# Side-chain recognition between a minibinder and a mannose-6-phosphate isomerase domain protein

The target is the mannose-6-phosphate isomerase type II C-terminal domain-containing protein of a Chloroflexota bacterium.

Target sequence: MAGSSDVTVESALTSTGPSALAEPYLERIAKPWGEELILTRGAHSVVKMLRIRPHCRLSLQYHRHKHESLMLLDGGALLSLGANTRRLRREPLVAGVRRDIRAGMLHRLSAGASGADILEVASRLPGDAEDIVRLADDYGRAPSAESRALSTD

Starting minibinder sequence: SDKEEIKELEELLEMAKQGNKNGVEEAKKYEGEEKEYLEFLVDLGSIALAYFSEYMNAVIEEKKELLQ

Every structure here is predicted, and every binding outcome is computed from the modelled interface rather than measured.

## The second helix, from its middle toward target Arg102

The first candidate changes Leu44 to Val in the middle of the binder's second helix, where leucine rests against target His67, Glu68, Val121 and Ala122. Predicted affinity following this mutation turns out far lower, and the starting design remains the incumbent, the best so far. No reliable bound arrangement emerges. Valine is shorter and less suited to a helix, so it probably cannot fill the space leucine occupies.

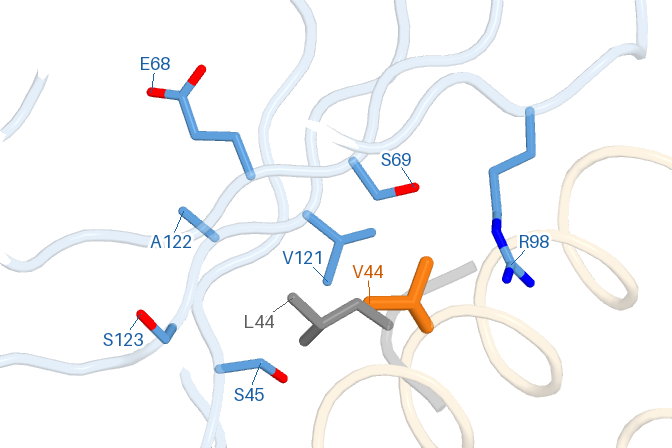
Binder Leu44 to Val, with the old side chain in gray, the new one in orange, and target residues including Glu68, Val121 and Ala122 in blue. The close-ups each come from a single predicted structure, whose polar contacts are dashed; the text goes by what most predictions agree on, which may be fewer bonds.

Glu34 to Asp shortens a second-helix side chain that forms a salt bridge with target Arg102. The mutation compromises predicted affinity and is set aside. The binder's placement becomes uncertain. Since the charge is preserved, the pairing may depend on glutamate's extra reach.

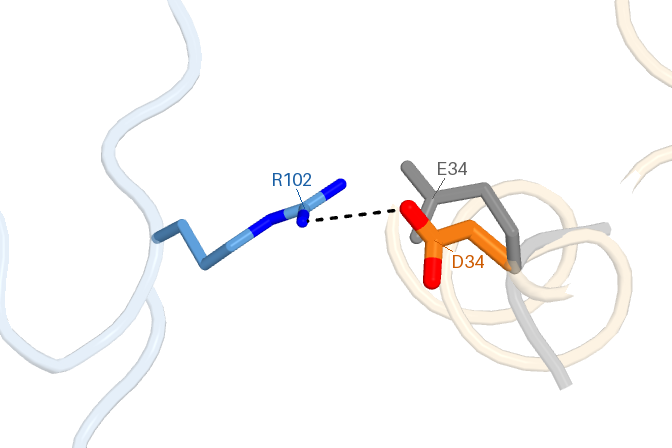
Binder Glu34 to Asp, shown with target Arg102.

## Around target Arg98, Asp100 and His67

Asn22 to Glu and Gly23 to Phe come together in the binder's first helix. The asparagine has no lasting target contact, and the glycine only grazes target Arg98. On this prediction, the pair would make binding stronger, and the candidate becomes the incumbent.

Binder Glu22 finds no steady partner, while Phe23 lies against target Arg98. That arginine trades its hydrogen bond with binder Asn20 for one with the backbone of binder Leu41. An aromatic ring suits arginine's flat, charged end, making phenylalanine a plausible contributor, but neither mutation is tested alone.

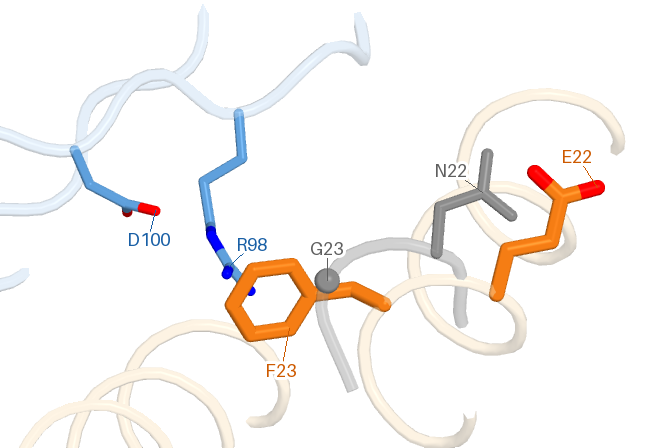
Binder Asn22 to Glu and Gly23 to Phe, shown with target Arg98 and Asp100.

The next candidate combines Tyr37 to Ser with Leu41 to Ser in the second helix. The tyrosine covers target His67 and Arg102, and the leucine meets target Asp100. With both serines, the modelled binder appears to hold the target less tightly, so the incumbent stands. Binder Ser37 and Ser41 hydrogen-bond to target Arg102 and Asp100, respectively, but binder Glu34 loses its salt bridge. Bonds that water could also supply may be poor compensation for the lost packing.

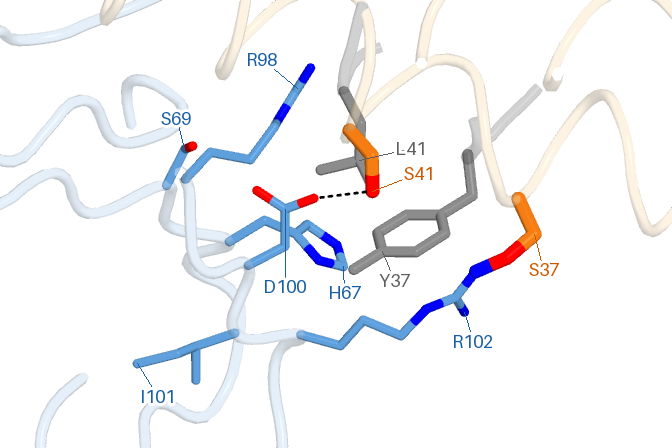
Binder Tyr37 to Ser and Leu41 to Ser, shown with target His67, Arg98, Asp100 and Arg102.

Leu41 to Trp places a double ring at the binder position beside target Asp100. Relative to the incumbent, computed affinity decreases sharply, and the mutation is dropped. Tryptophan reaches target His67, Glu68, Ser69, Asp100, Ile101 and Arg102, but the binder shifts, losing its Glu34 salt bridge and its Tyr37 packing. The ring seems to gain its contacts at its neighbors' expense.

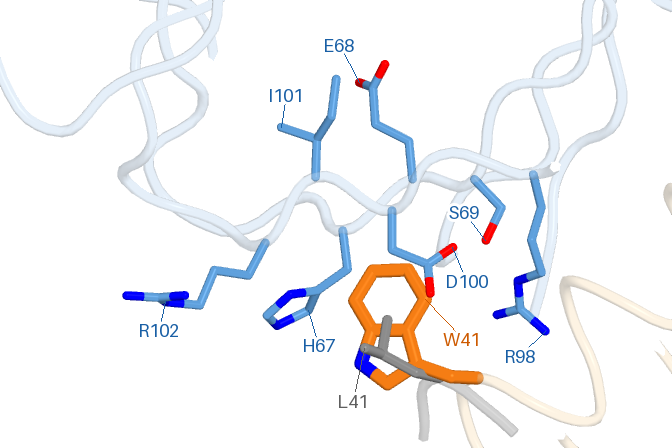
Binder Leu41 to Trp, shown with target His67, Glu68, Ser69, Asp100 and Arg102.

Phe23 to Tyr and Phe40 to Lys alter a ring on each binder helix, the first lying on target Arg98 and the second on target His67 and Ser123. Predicted affinity turns out much lower, and both phenylalanines stay. Binder Tyr23 keeps the arginine contact and adds a hydrogen bond to target Asp100, whereas binder Lys40 only brushes target His67. Lost aromatic packing at position 40 is a reasonable suspect, although the two effects cannot be separated.

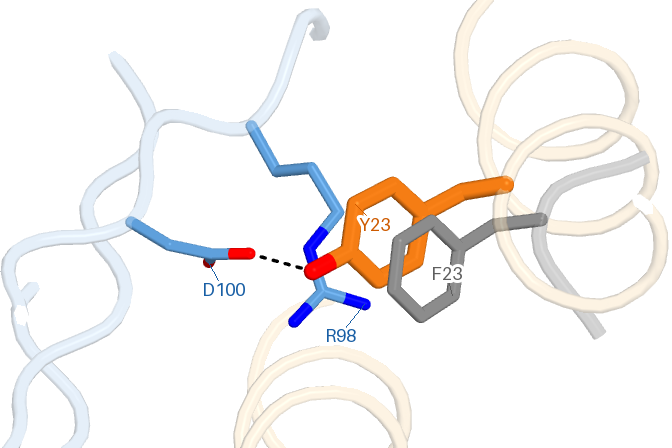
Binder Phe23 to Tyr, shown with target Arg98 and Asp100.

## Around target Leu21 and Leu73

Ala58 to Leu enlarges a residue late in the binder's second helix that scarcely reaches target Ala20. The mutation reduces computed affinity and is not kept. Leucine makes only glancing contact with target Leu21, which does not explain the decline.

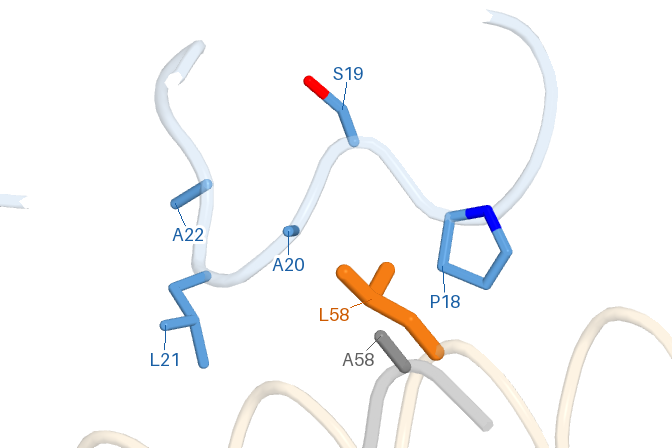
Binder Ala58 to Leu, shown with target Pro18 through Ala22.

Phe52 to Met replaces a second-helix ring seated against target Met71, Leu73 and Gly96. On this prediction, binding would be far weaker, so phenylalanine remains. The model gives no dependable placement for the binder. Methionine is also hydrophobic, which suggests that this patch needs the breadth and rigidity of a ring.

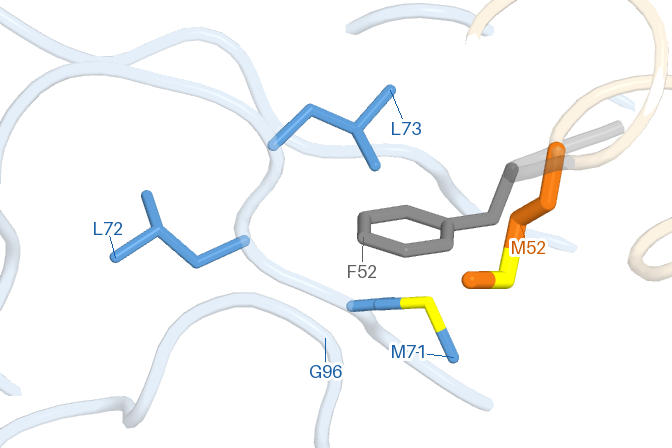
Binder Phe52 to Met, shown with target Met71, Leu72, Leu73 and Gly96.

One helical turn along, Tyr55 to Ile removes a binder ring that touches target Leu21 and Leu73. With isoleucine, the binder is predicted to bind less tightly, and the incumbent holds. The new side chain meets target Val9, Leu13 and Leu73 as the binder shifts, bringing its Lys63 against target Val7. The shifted arrangement is presumably a poorer fit despite these new contacts.

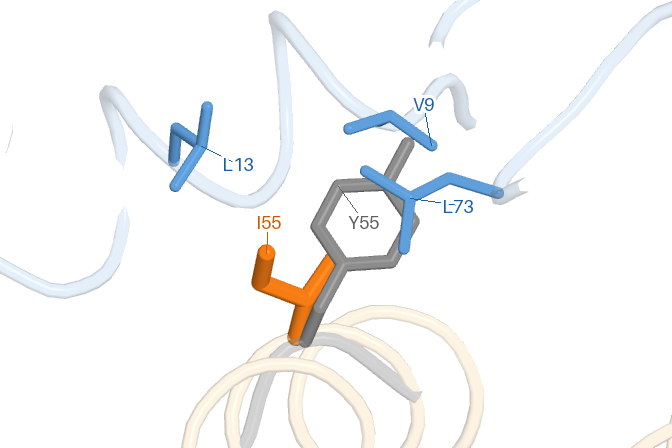
Binder Tyr55 to Ile, with the old binder laid onto the new pose beside target Val9, Leu13 and Leu73.

## The target's Ala95 loop and the interface rim

Leu12 to Ile moves the branch point of a first-helix side chain that leans on target Ala95. Against the incumbent, predicted affinity increases, and the mutation is carried forward with binder Glu22 and Phe23. Isoleucine touches the same alanine, while the backbone of binder Leu41 loses its hydrogen bond to target Arg98. These contacts leave the gain unexplained.

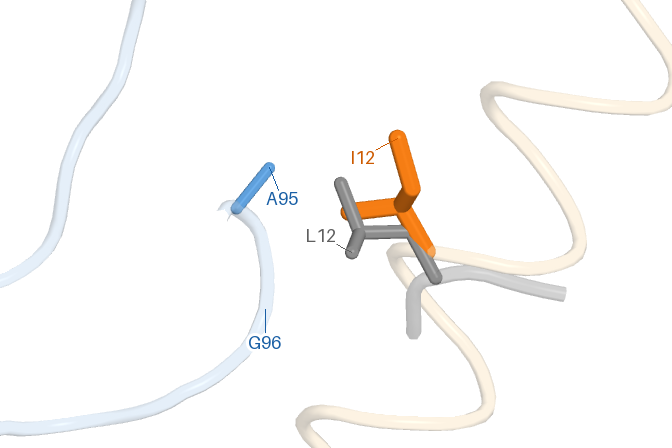
Binder Leu12 to Ile, shown with target Ala95 and Gly96.

Ala16 to Glu and Tyr37 to Glu add an acid to each binder helix. The alanine sits against target Gly96, and the tyrosine against target His67 and Arg102. Computed affinity turns out far lower, and neither mutation is retained. No trustworthy complex is obtained. Crowding at the target loop, loss of the tyrosine ring, or both could be responsible.

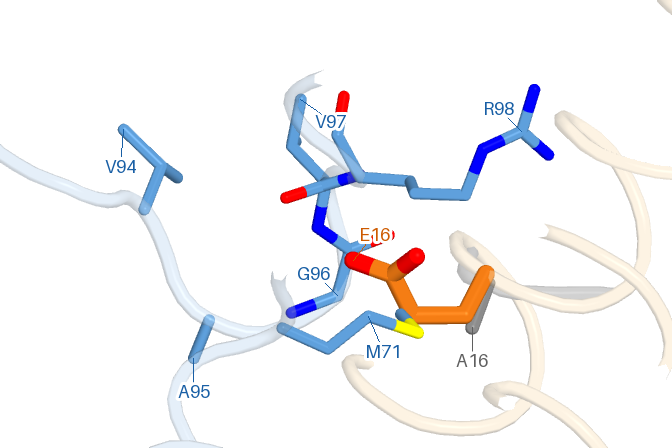
Binder Ala16 to Glu, with the variant laid onto the earlier design's pose beside target Met71 and Val94 through Arg98.

Ala58 to Val revisits a binder position that now has no consistent target contact. The mutation lowers expected affinity, so alanine stays. Valine also lacks a steady partner, and contacts again offer no explanation. Since leucine fares worse here too, alanine's small size or strong preference for helices may matter.

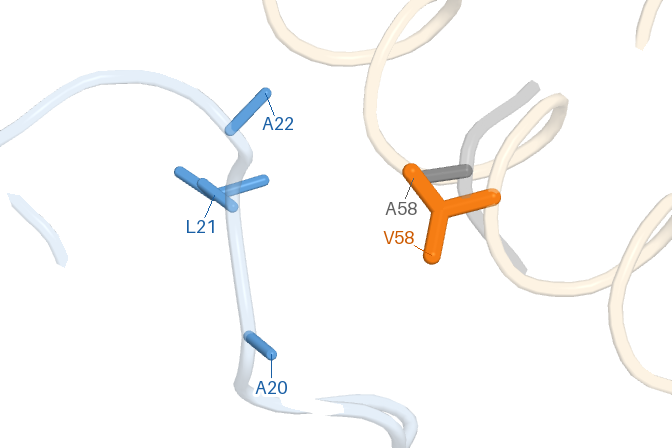
Binder Ala58 to Val, shown with target Ala20, Leu21 and Ala22.

## Along the target's strands

Ala48 to Ser adds a hydroxyl where the binder's second helix presses on target Met71 and Val121. On this prediction, binding would be about the same, and the incumbent is retained. Serine lightly touches target Met71, Arg98, Leu119 and Val121, and is probably small enough to fit without adding anything useful.

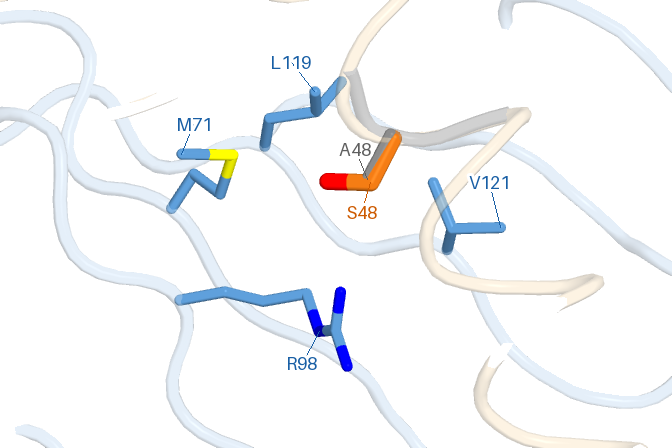
Binder Ala48 to Ser, shown with target Met71, Arg98, Leu119 and Val121.

Leu41 to Met gives the binder an unbranched side chain where leucine contacts target Asp100. With methionine, the modelled binder appears to bind more tightly and becomes the incumbent. The side chain keeps that contact and also reaches target His67. Its flexibility may let it fill a space that serine would leave open and tryptophan overfills.

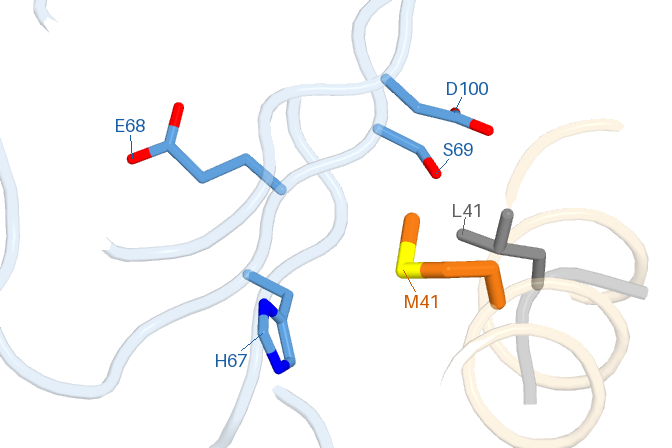
Binder Leu41 to Met, shown with target His67, Glu68, Ser69 and Asp100.

Val59 to Arg introduces a charge late in the binder's second helix, where valine has no regular target partner. With the incumbent as reference, predicted affinity is roughly maintained, and the mutation is not adopted. Arginine hydrogen-bonds to the backbone of target Leu73, but the cost of ordering a long, well-hydrated side chain may cancel the benefit.

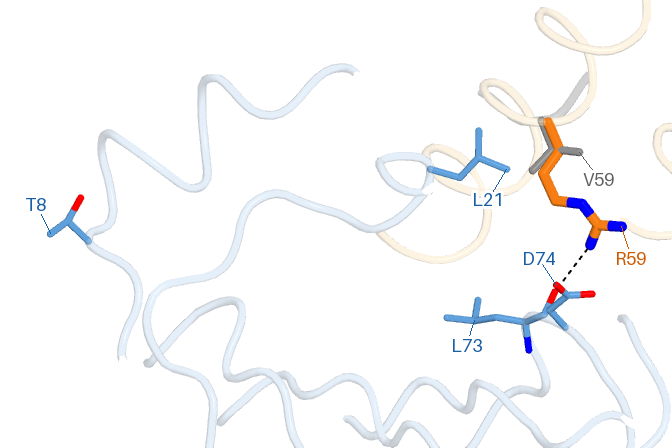
Binder Val59 to Arg, shown with target Thr8, Leu21, Leu73 and Asp74.

Val59 to Leu swaps the same unengaged binder valine for a larger hydrophobic residue. The mutation leaves computed affinity essentially intact, and valine stays. Leucine makes no lasting target contact either, consistent with a position that contributes little.

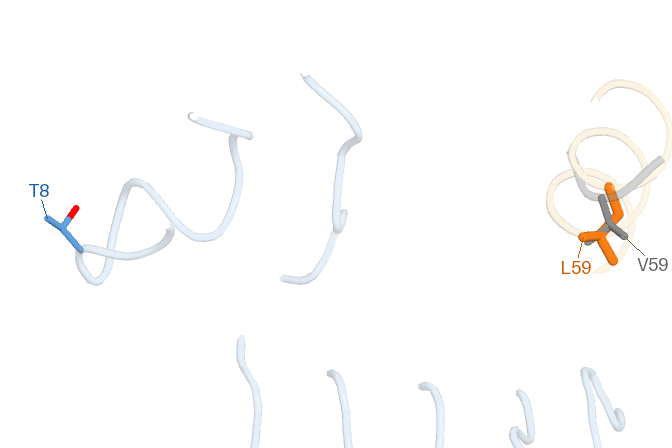
Binder Val59 to Leu, shown with target Thr8.

## The interface as a whole

The best design in the series carries Leu12 to Ile, Asn22 to Glu, Gly23 to Phe and Leu41 to Met. Its predicted binding ranks far above that of the starting design, and its interface is modelled with confidence.

Final sequence: SDKEEIKELEEILEMAKQGNKEFVEEAKKYEGEEKEYLEFMVDLGSIALAYFSEYMNAVIEEKKELLQ

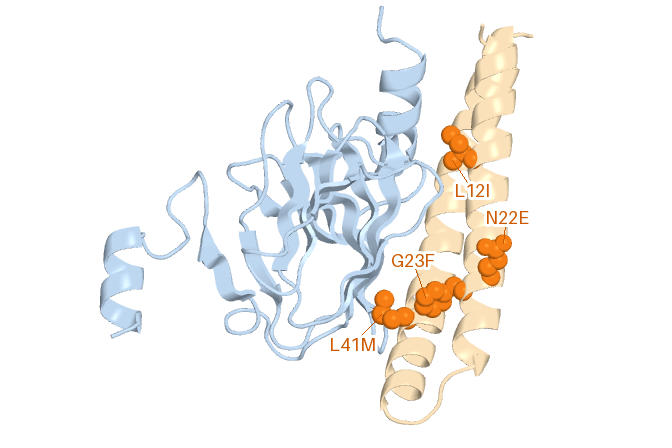
The whole final complex, with the target in pale blue, the binder in pale orange, and the side chains that differ from the start as orange spheres.

The predictions favor a binder whose second helix lays a largely hydrophobic face across the target's strands. Single mutations argue most strongly for binder Leu44 against target His67, Val121 and Ala122, and binder Phe52 against target Met71, Leu73 and Gly96. They also support glutamate at binder position 34 to reach target Arg102, flexible methionine at 41 and tyrosine at 55, while 48 accepts either small residue, alanine or serine. The case for the binder's rings at 37 and 40 rests on paired mutations. Binder Ile47 and Tyr51 also lie on the strands, the latter hydrogen-bonding to target Thr40, but neither is varied.

On the first helix, the favored design sets binder Ile12 against target Ala95, binder Ala16 against target Gly96, and binder Phe23 against target Arg98, with only the isoleucine tested alone. The predictions disfavor shortening binder residues 34 or 44, giving up the rings at 52 or 55, placing a bulky ring at 41, or enlarging 58. They tend to reward side chains that fit the existing arrangement, and show no net gain for candidates that trade this packing for new hydrogen bonds.